Interviewer: An arginine stands out on a helix of our target, a cysteine methyltransferase from Gammaproteobacteria, and a 92-residue minibinder is modelled against it.

The target sequence: MARDAGHAFDTAAARRKVLTVIARIPRGCVASYGQVAFEAGFPGRARWVGRVLSEGLTLHQGWHRVLRNDGLLGLPKASPAHVEQRALLVAEGHVFRNDRIDIAAHRWRPRSDAPLVD

The starting binder: QNAVEEEKTIGEAIVYRLSKDLVIVKFEEDGIKIFAVVTKERFLGYLEIDGETGTLSVPVEFREYPKKTREKIMEYVREVSPELVKVLEKLQ

Predicted starting complex, target first:
Amino acid sequence: MARDAGHAFDTAAARRKVLTVIARIPRGCVASYGQVAFEAGFPGRARWVGRVLSEGLTLHQGWHRVLRNDGLLGLPKASPAHVEQRALLVAEGHVFRNDRIDIAAHRWRPRSDAPLVD
Amino acid sequence: QNAVEEEKTIGEAIVYRLSKDLVIVKFEEDGIKIFAVVTKERFLGYLEIDGETGTLSVPVEFREYPKKTREKIMEYVREVSPELVKVLEKLQ
Repeated sequence: MARDAGHAFDTAAARRKVLTVIARIPRGCVASYGQVAFEAGFPGRARWVGRVLSEGLTLHQGWHRVLRNDGLLGLPKASPAHVEQRALLVAEGHVFRNDRIDIAAHRWRPRSDAPLVD
Repeated sequence: QNAVEEEKTIGEAIVYRLSKDLVIVKFEEDGIKIFAVVTKERFLGYLEIDGETGTLSVPVEFREYPKKTREKIMEYVREVSPELVKVLEKLQ
């Protein structure tokens, strides 16, 4: 188990692992912050993933495909980055309903045998 | 008809295809109409229209868009918002 000393695991190499996972999310798929944390080898570190991503946000390939687990975008609605994320996702064919994407319907399944989550 | 080659409703948004690689994504947030410009999966910026006024929010100046892209955007804007045409012409 990773220690609950947030600074010990937060290295440049660890941040690179997170960003590499995010860049692998295919067009038309999405992943939650928690899923990204798990795939990068840092289970339970969804909040930290959000902080890693926020540093240079729109410069990271695939950043717009990372959502909250409830399907909401993690950015304030009035912000330019929120507009950008929504526009990119809609252009990929994602449907927003009540400001949410049905993340379970479009969740990235990097190992193809992952079970569906309702 | 014009600049729009294809129009597709996706949930609460409308996607207007202006060329093979250029779309405008229209949606509303809090009563403000947003027209976001996306090309080859890249976000170029967006126009906010609130009643009679428009505000351009872009990482890149509209004048720095490729000429072909600017021409297609202008064709679309002329159909939707004559007042916004005046704004965009001043930025060119």

How do they meet?

Designer: That arginine is target R86, and the binder's sheet covers the nonpolar helix face beside it: V83, A87 and V90. These structures, and every verdict on whether a change helps or hurts binding, are computed, not measured.

Interviewer: What happens with the binder changes F to W at position 27 and Y to F at position 46?

Designer: F27 rests against target V83, R86 and A87, and Y46 against target P80 and V83. The mutant is predicted to bind far worse, with no reliable placement. Tryptophan may be too bulky, though the missing hydroxyl could also matter.

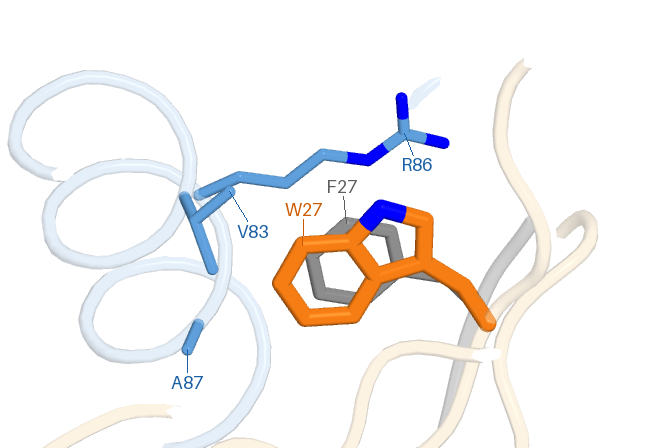
F to W at position 27, overlaid on the parent pose, with the old side chain gray, the new orange, and target V83, R86 and A87 blue. Throughout, dashed lines are the polar contacts of just the one model drawn; the text follows the consensus of the predictions, so the two can differ.

Interviewer: And E to I at position 12 with E to Q at position 29?

Designer: Both glutamates form salt bridges with target R86. E12 also hydrogen-bonds to the target's N98 backbone, and E29 to its H82. The pair is computed to be highly unfavorable, leaving the pose uncertain, plausibly because R86 loses its charged partners.

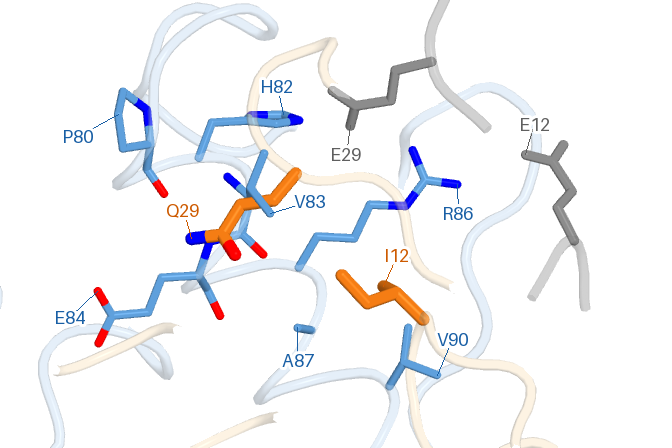
E to I at position 12 and E to Q at position 29, overlaid near target H82 and R86.

Interviewer: What about E to A at position 12 and A to E at position 36?

Designer: E12 pairs with target R86, while A36 grazes target A87. This is predicted to destabilize the complex greatly, and no dependable pose emerges. It probably removes a salt bridge while pushing charge against a nonpolar surface.

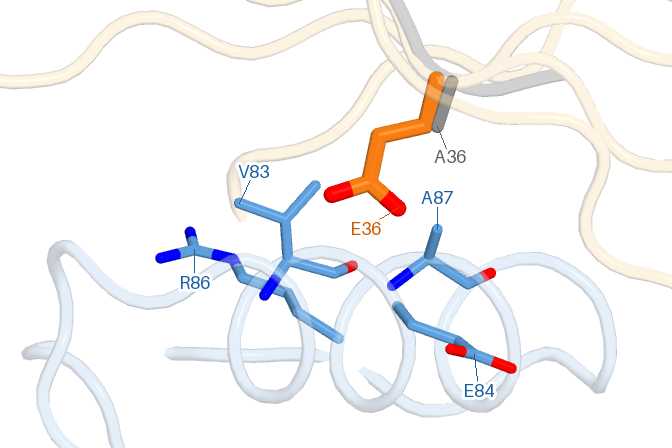
A to E at position 36, overlaid near target V83, E84 and A87.

Interviewer: Take E to N at position 12, E to Q at position 28 and E to M at position 41.

Designer: E12 bridges to target R86, which E28 only brushes, and E41 pairs with target R27 and R65. Binding is predicted to weaken sharply. The placement is unresolved, but neutralizing acids that face arginines is a likely cost.

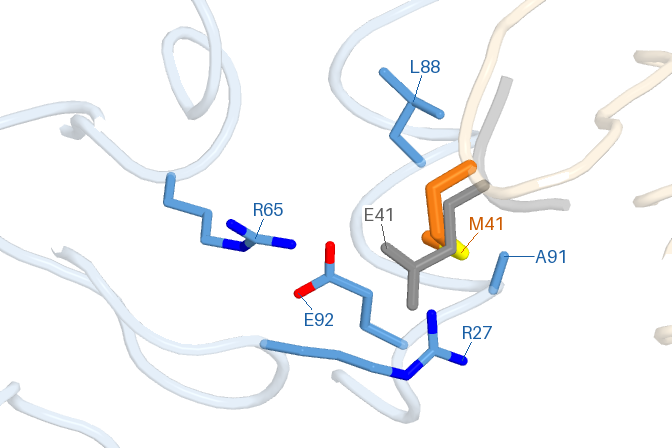
E to M at position 41, near target R27, R65 and E92.

Interviewer: How about A to R at position 13, V to I at position 15 and E to N at position 29?

Designer: A13 and, faintly, V15 touch target V90, while E29 engages target H82 and R86. This mutant is predicted to bind much worse and has no clear pose. Arginine may crowd V90, but the effects cannot be separated.

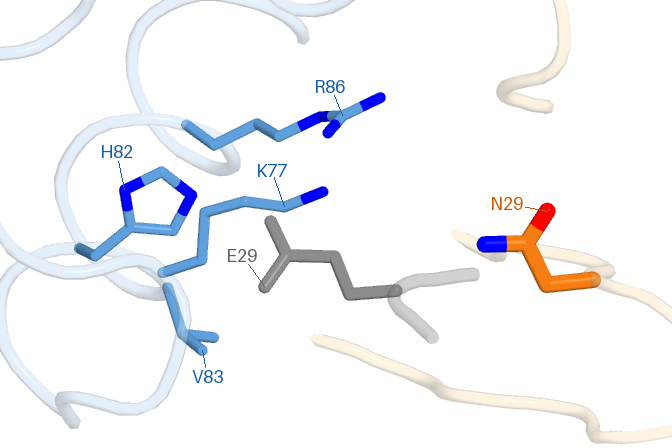
E to N at position 29, overlaid near target K77, H82 and R86.

Interviewer: And V to I at position 37 with S to T at position 57?

Designer: Neither old residue has a lasting target contact. The mutant is predicted to bind better and becomes the parent sequence. The new residues make no consistent contact either, so contacts don't explain the gain.

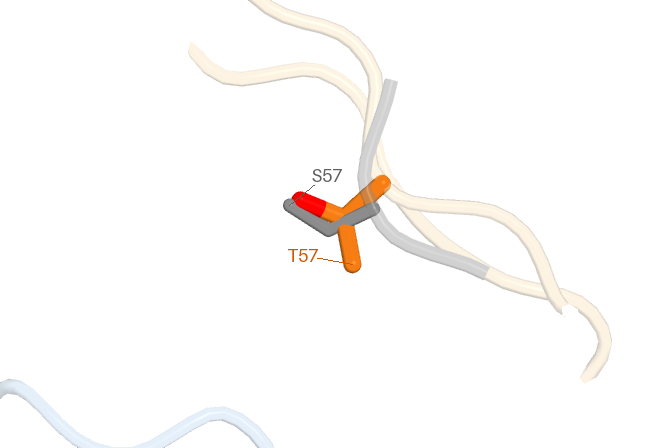
S to T at position 57, with no target residue close enough to draw.

Interviewer: What of N to K at position 2, A to S at position 13 and E to N at position 29?

Designer: N2 is off the interface, A13 meets target V90, and E29 holds target H82 and R86. The combination is computed to be favorable, and all three changes are carried forward. K2 stays free and S13 keeps V90. N29 lies against target K77 and hydrogen-bonds to its backbone, while binder I34 loses target V83. The new bond may help. Since asparagine is tolerated here, its earlier setback more likely involves the changes at 13 or 15.

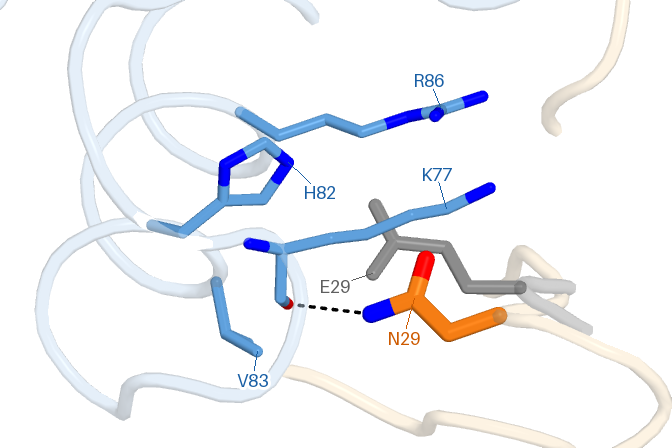
E to N at position 29, near target K77, H82 and R86.

Interviewer: Suppose we take A to F at position 36 and R to F at position 42.

Designer: These only skim target A87 and L88, respectively. The changes are predicted to weaken binding greatly, with no trustworthy pose. There may be too little room for an added ring.

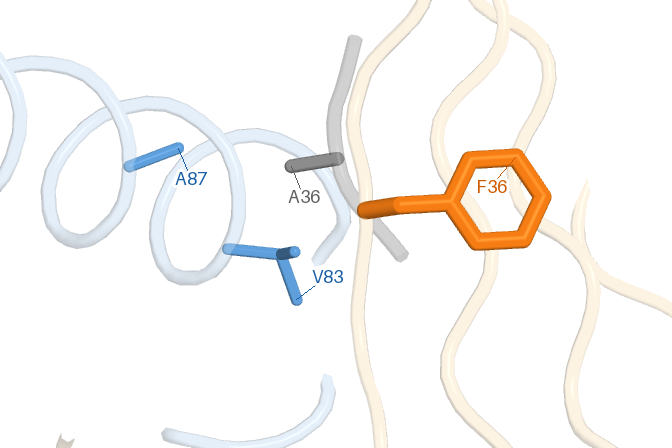
A to F at position 36, near target V83 and A87.

Interviewer: And E to K at position 12, with V to A at positions 15 and 38?

Designer: E12 now touches target F96 and R97 as well as R86 and N98. V15 brushes target V90, and V38 target A87, L88 and A91. The result is computed to be very unfavorable, and the pose is unsettled. Lysine probably repels R86, and the alanines may loosen packing.

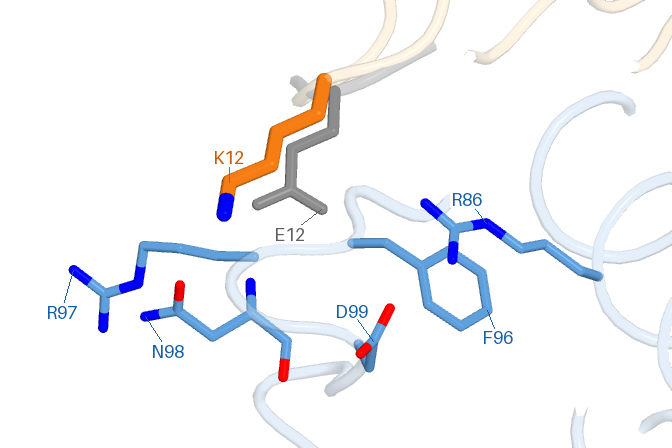
E to K at position 12, overlaid near target R86, N98 and D99.

Interviewer: What about N to Q at position 29, R to Y at position 42 and T to A at position 57?

Designer: N29 holds target K77, R42 grazes target L88, and T57 by now rests on target P80. The mutant is predicted to bind far worse. Q29 preserves the K77 contacts, but Y42 and A57 make no stable contact. Binder E41 loses target R27, although V38 gains target A87. Losing P80 and the R27 salt bridge may explain the drop.

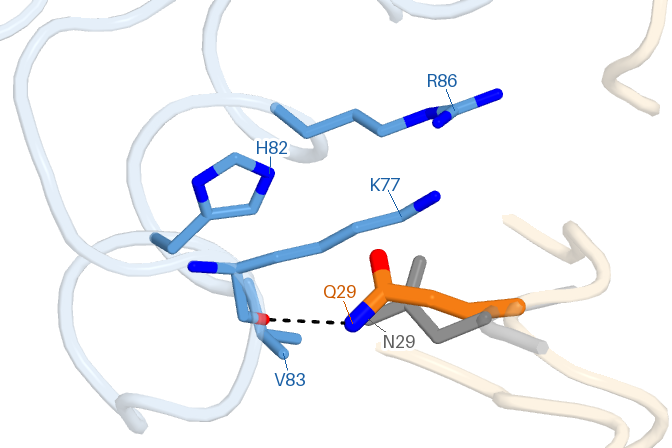
N to Q at position 29, near target K77 and H82.

Interviewer: Consider Q to L at position 1, I to K at position 49 and P to K at position 59.

Designer: None of the old residues consistently touches the target. Together the changes are predicted to stabilize the complex, giving a new parent sequence. Only K59 reaches the target, forming a salt bridge with its E84. That is a plausible cause, though no mutant isolates it.

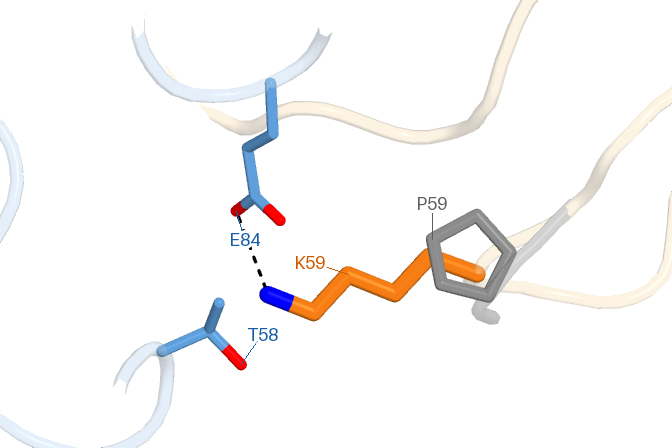
P to K at position 59, near target T58 and E84.

Interviewer: How about F to M at position 27, N to Q at position 29 and K to Y at position 59?

Designer: F27 covers target V83, R86 and A87, N29 holds target K77, and K59 pairs with target E84. This is predicted to bind worse. M27 misses V83, Q29 touches K77 without the hydrogen bond, and Y59 lets go of E84. Each loss could contribute.

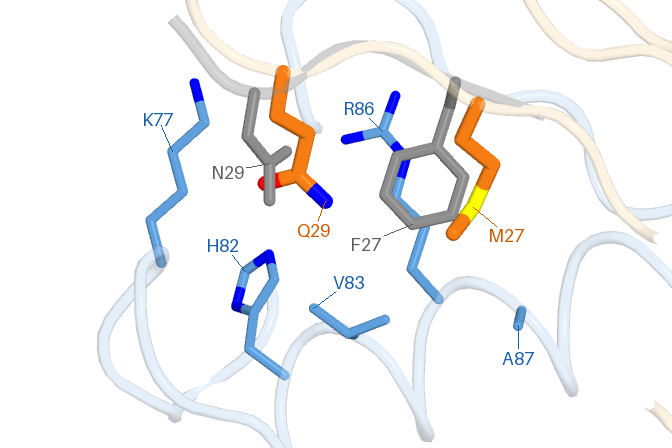
F to M at position 27 and N to Q at position 29, near target K77, V83 and R86.

Interviewer: And N to E at position 29 with A to E at position 36?

Designer: N29 bonds to the target's K77 backbone, and A36 lightly meets its A87. The pair is predicted to destabilize the complex severely, leaving no reliable pose. Glutamate at 29 fits the starting binder, so suspicion falls on a buried charge at 36.

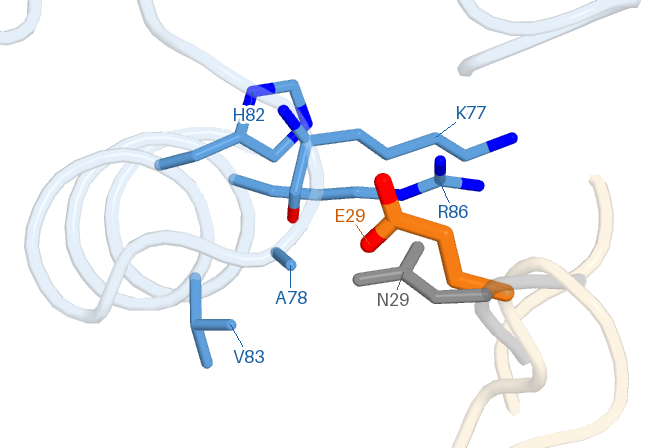
N to E at position 29, overlaid near target K77, H82 and R86.

Interviewer: What follows from G to W at position 11 and Y to L at position 46?

Designer: G11 skims target V95 and F96, and Y46 covers target P80 and V83. Binding is predicted to be much weaker, with the placement uncertain. Tryptophan may distort the binder's loop, or leucine may fall short of the ring's reach.

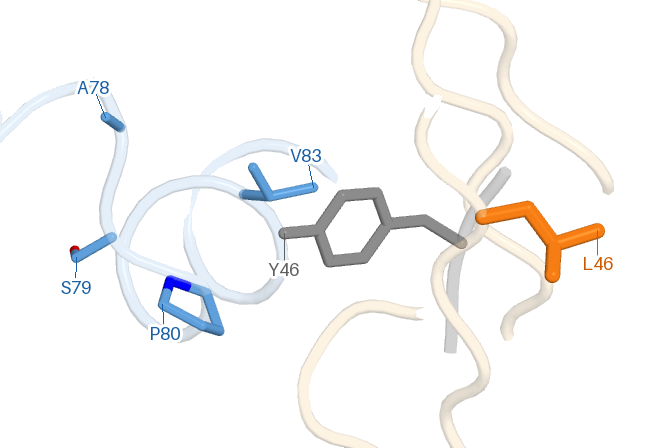
Y to L at position 46, near target P80 and V83.

Interviewer: And F to Q at position 27 with T to P at position 57?

Designer: F27 sits over target V83, R86 and A87, and T57 against target P80. This is computed to be strongly unfavorable. P57 keeps P80, but Q27 loses V83, and binder Y46 loses both. Binder I34 regains V83, while E41 nears the like-charged target E92. Lost aromatic packing is a likely cause, and proline may also disturb its strand.

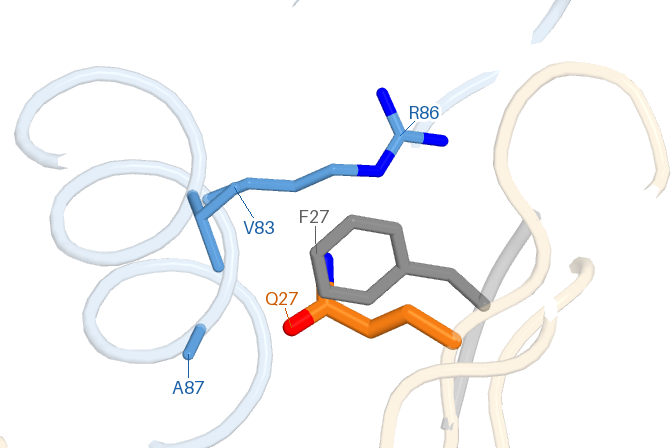
F to Q at position 27, near target V83, R86 and A87.

Interviewer: What about I to V at position 10, S to R at position 13 and F to W at position 27?

Designer: I10 contacts target G93 and V95, S13 target V90, and F27 target V83, R86 and A87. The mutant is predicted to bind far worse and cannot be placed with confidence. R13 and W27 each appear in earlier setbacks, which suggests crowding against the helix.

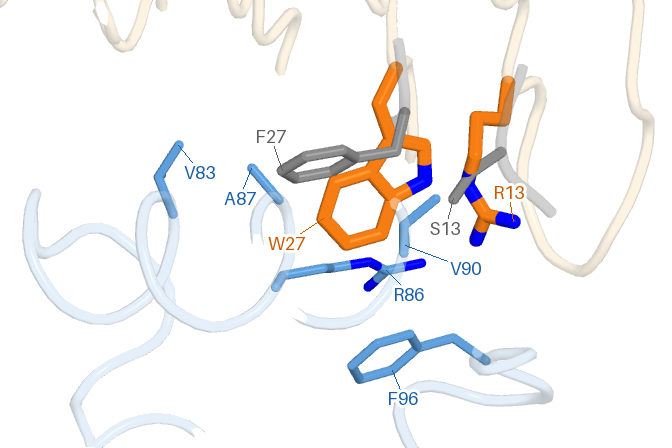
S to R at position 13 and F to W at position 27, overlaid near target V83, R86 and V90.

Interviewer: And E to L at position 12, V to T at position 38 and E to Q at position 41?

Designer: E12 and E41 pair with target R86 and R27, respectively, and V38 brushes the target helix. The changes are predicted to weaken binding greatly. No clear pose remains, probably because both salt bridges are removed.

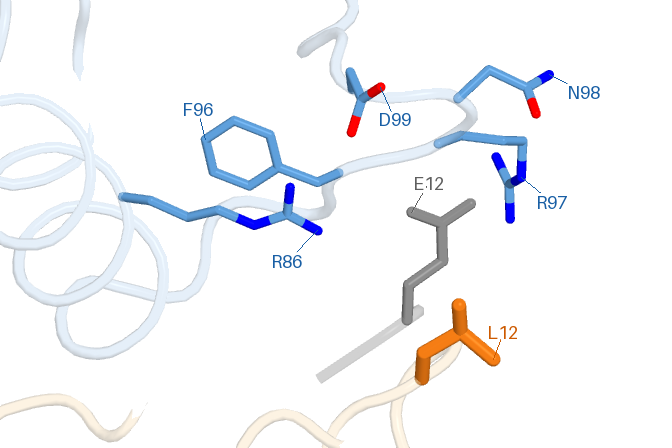
E to L at position 12, overlaid near target R86, F96 and N98.

Interviewer: Which design comes out best overall?

Designer: The last parent sequence, which carries L1, K2, S13, N29, I37, K49, T57 and K59. It is predicted to bind far better than the start, with a confidently modelled interface.

Its sequence: LKAVEEEKTIGESIVYRLSKDLVIVKFENDGIKIFAIVTKERFLGYLEKDGETGTLTVKVEFREYPKKTREKIMEYVREVSPELVKVLEKLQ

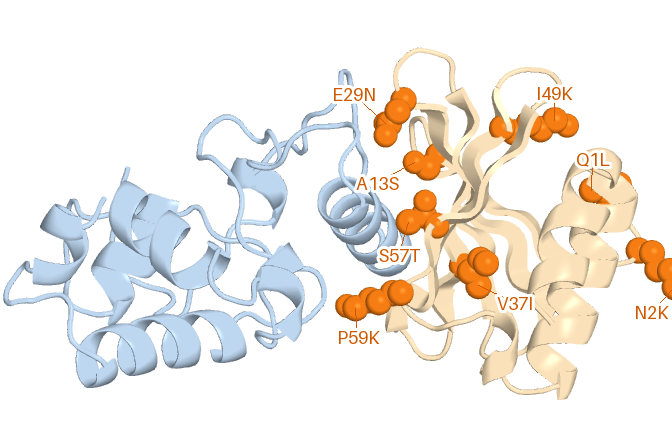
The final complex, with the target pale blue, the binder pale orange, and side chains that differ from the start as orange spheres.

Interviewer: So what does this target want from a binder?

Designer: The predictions favor a largely nonpolar sheet against its helix. Binder V25, F27, F43 and Y46 cover the target face from P80 to V90, with T57 beside target P80 and I10 against target G93 and V95. Around that patch they favor complementary charges: E12 for target R86, D30 for target K77, E41 for target R27 and K59 for target E84. Asparagine at 29 suits the target's K77 backbone, and small side chains suit binder positions 13 and 36.

Because the changes come in groups, individual blame is an inference. Still, the predictions argue against replacing E12, F27 or Y46, neutralizing E41, lengthening N29 to glutamine, or putting bulk or charge at 13 and 36.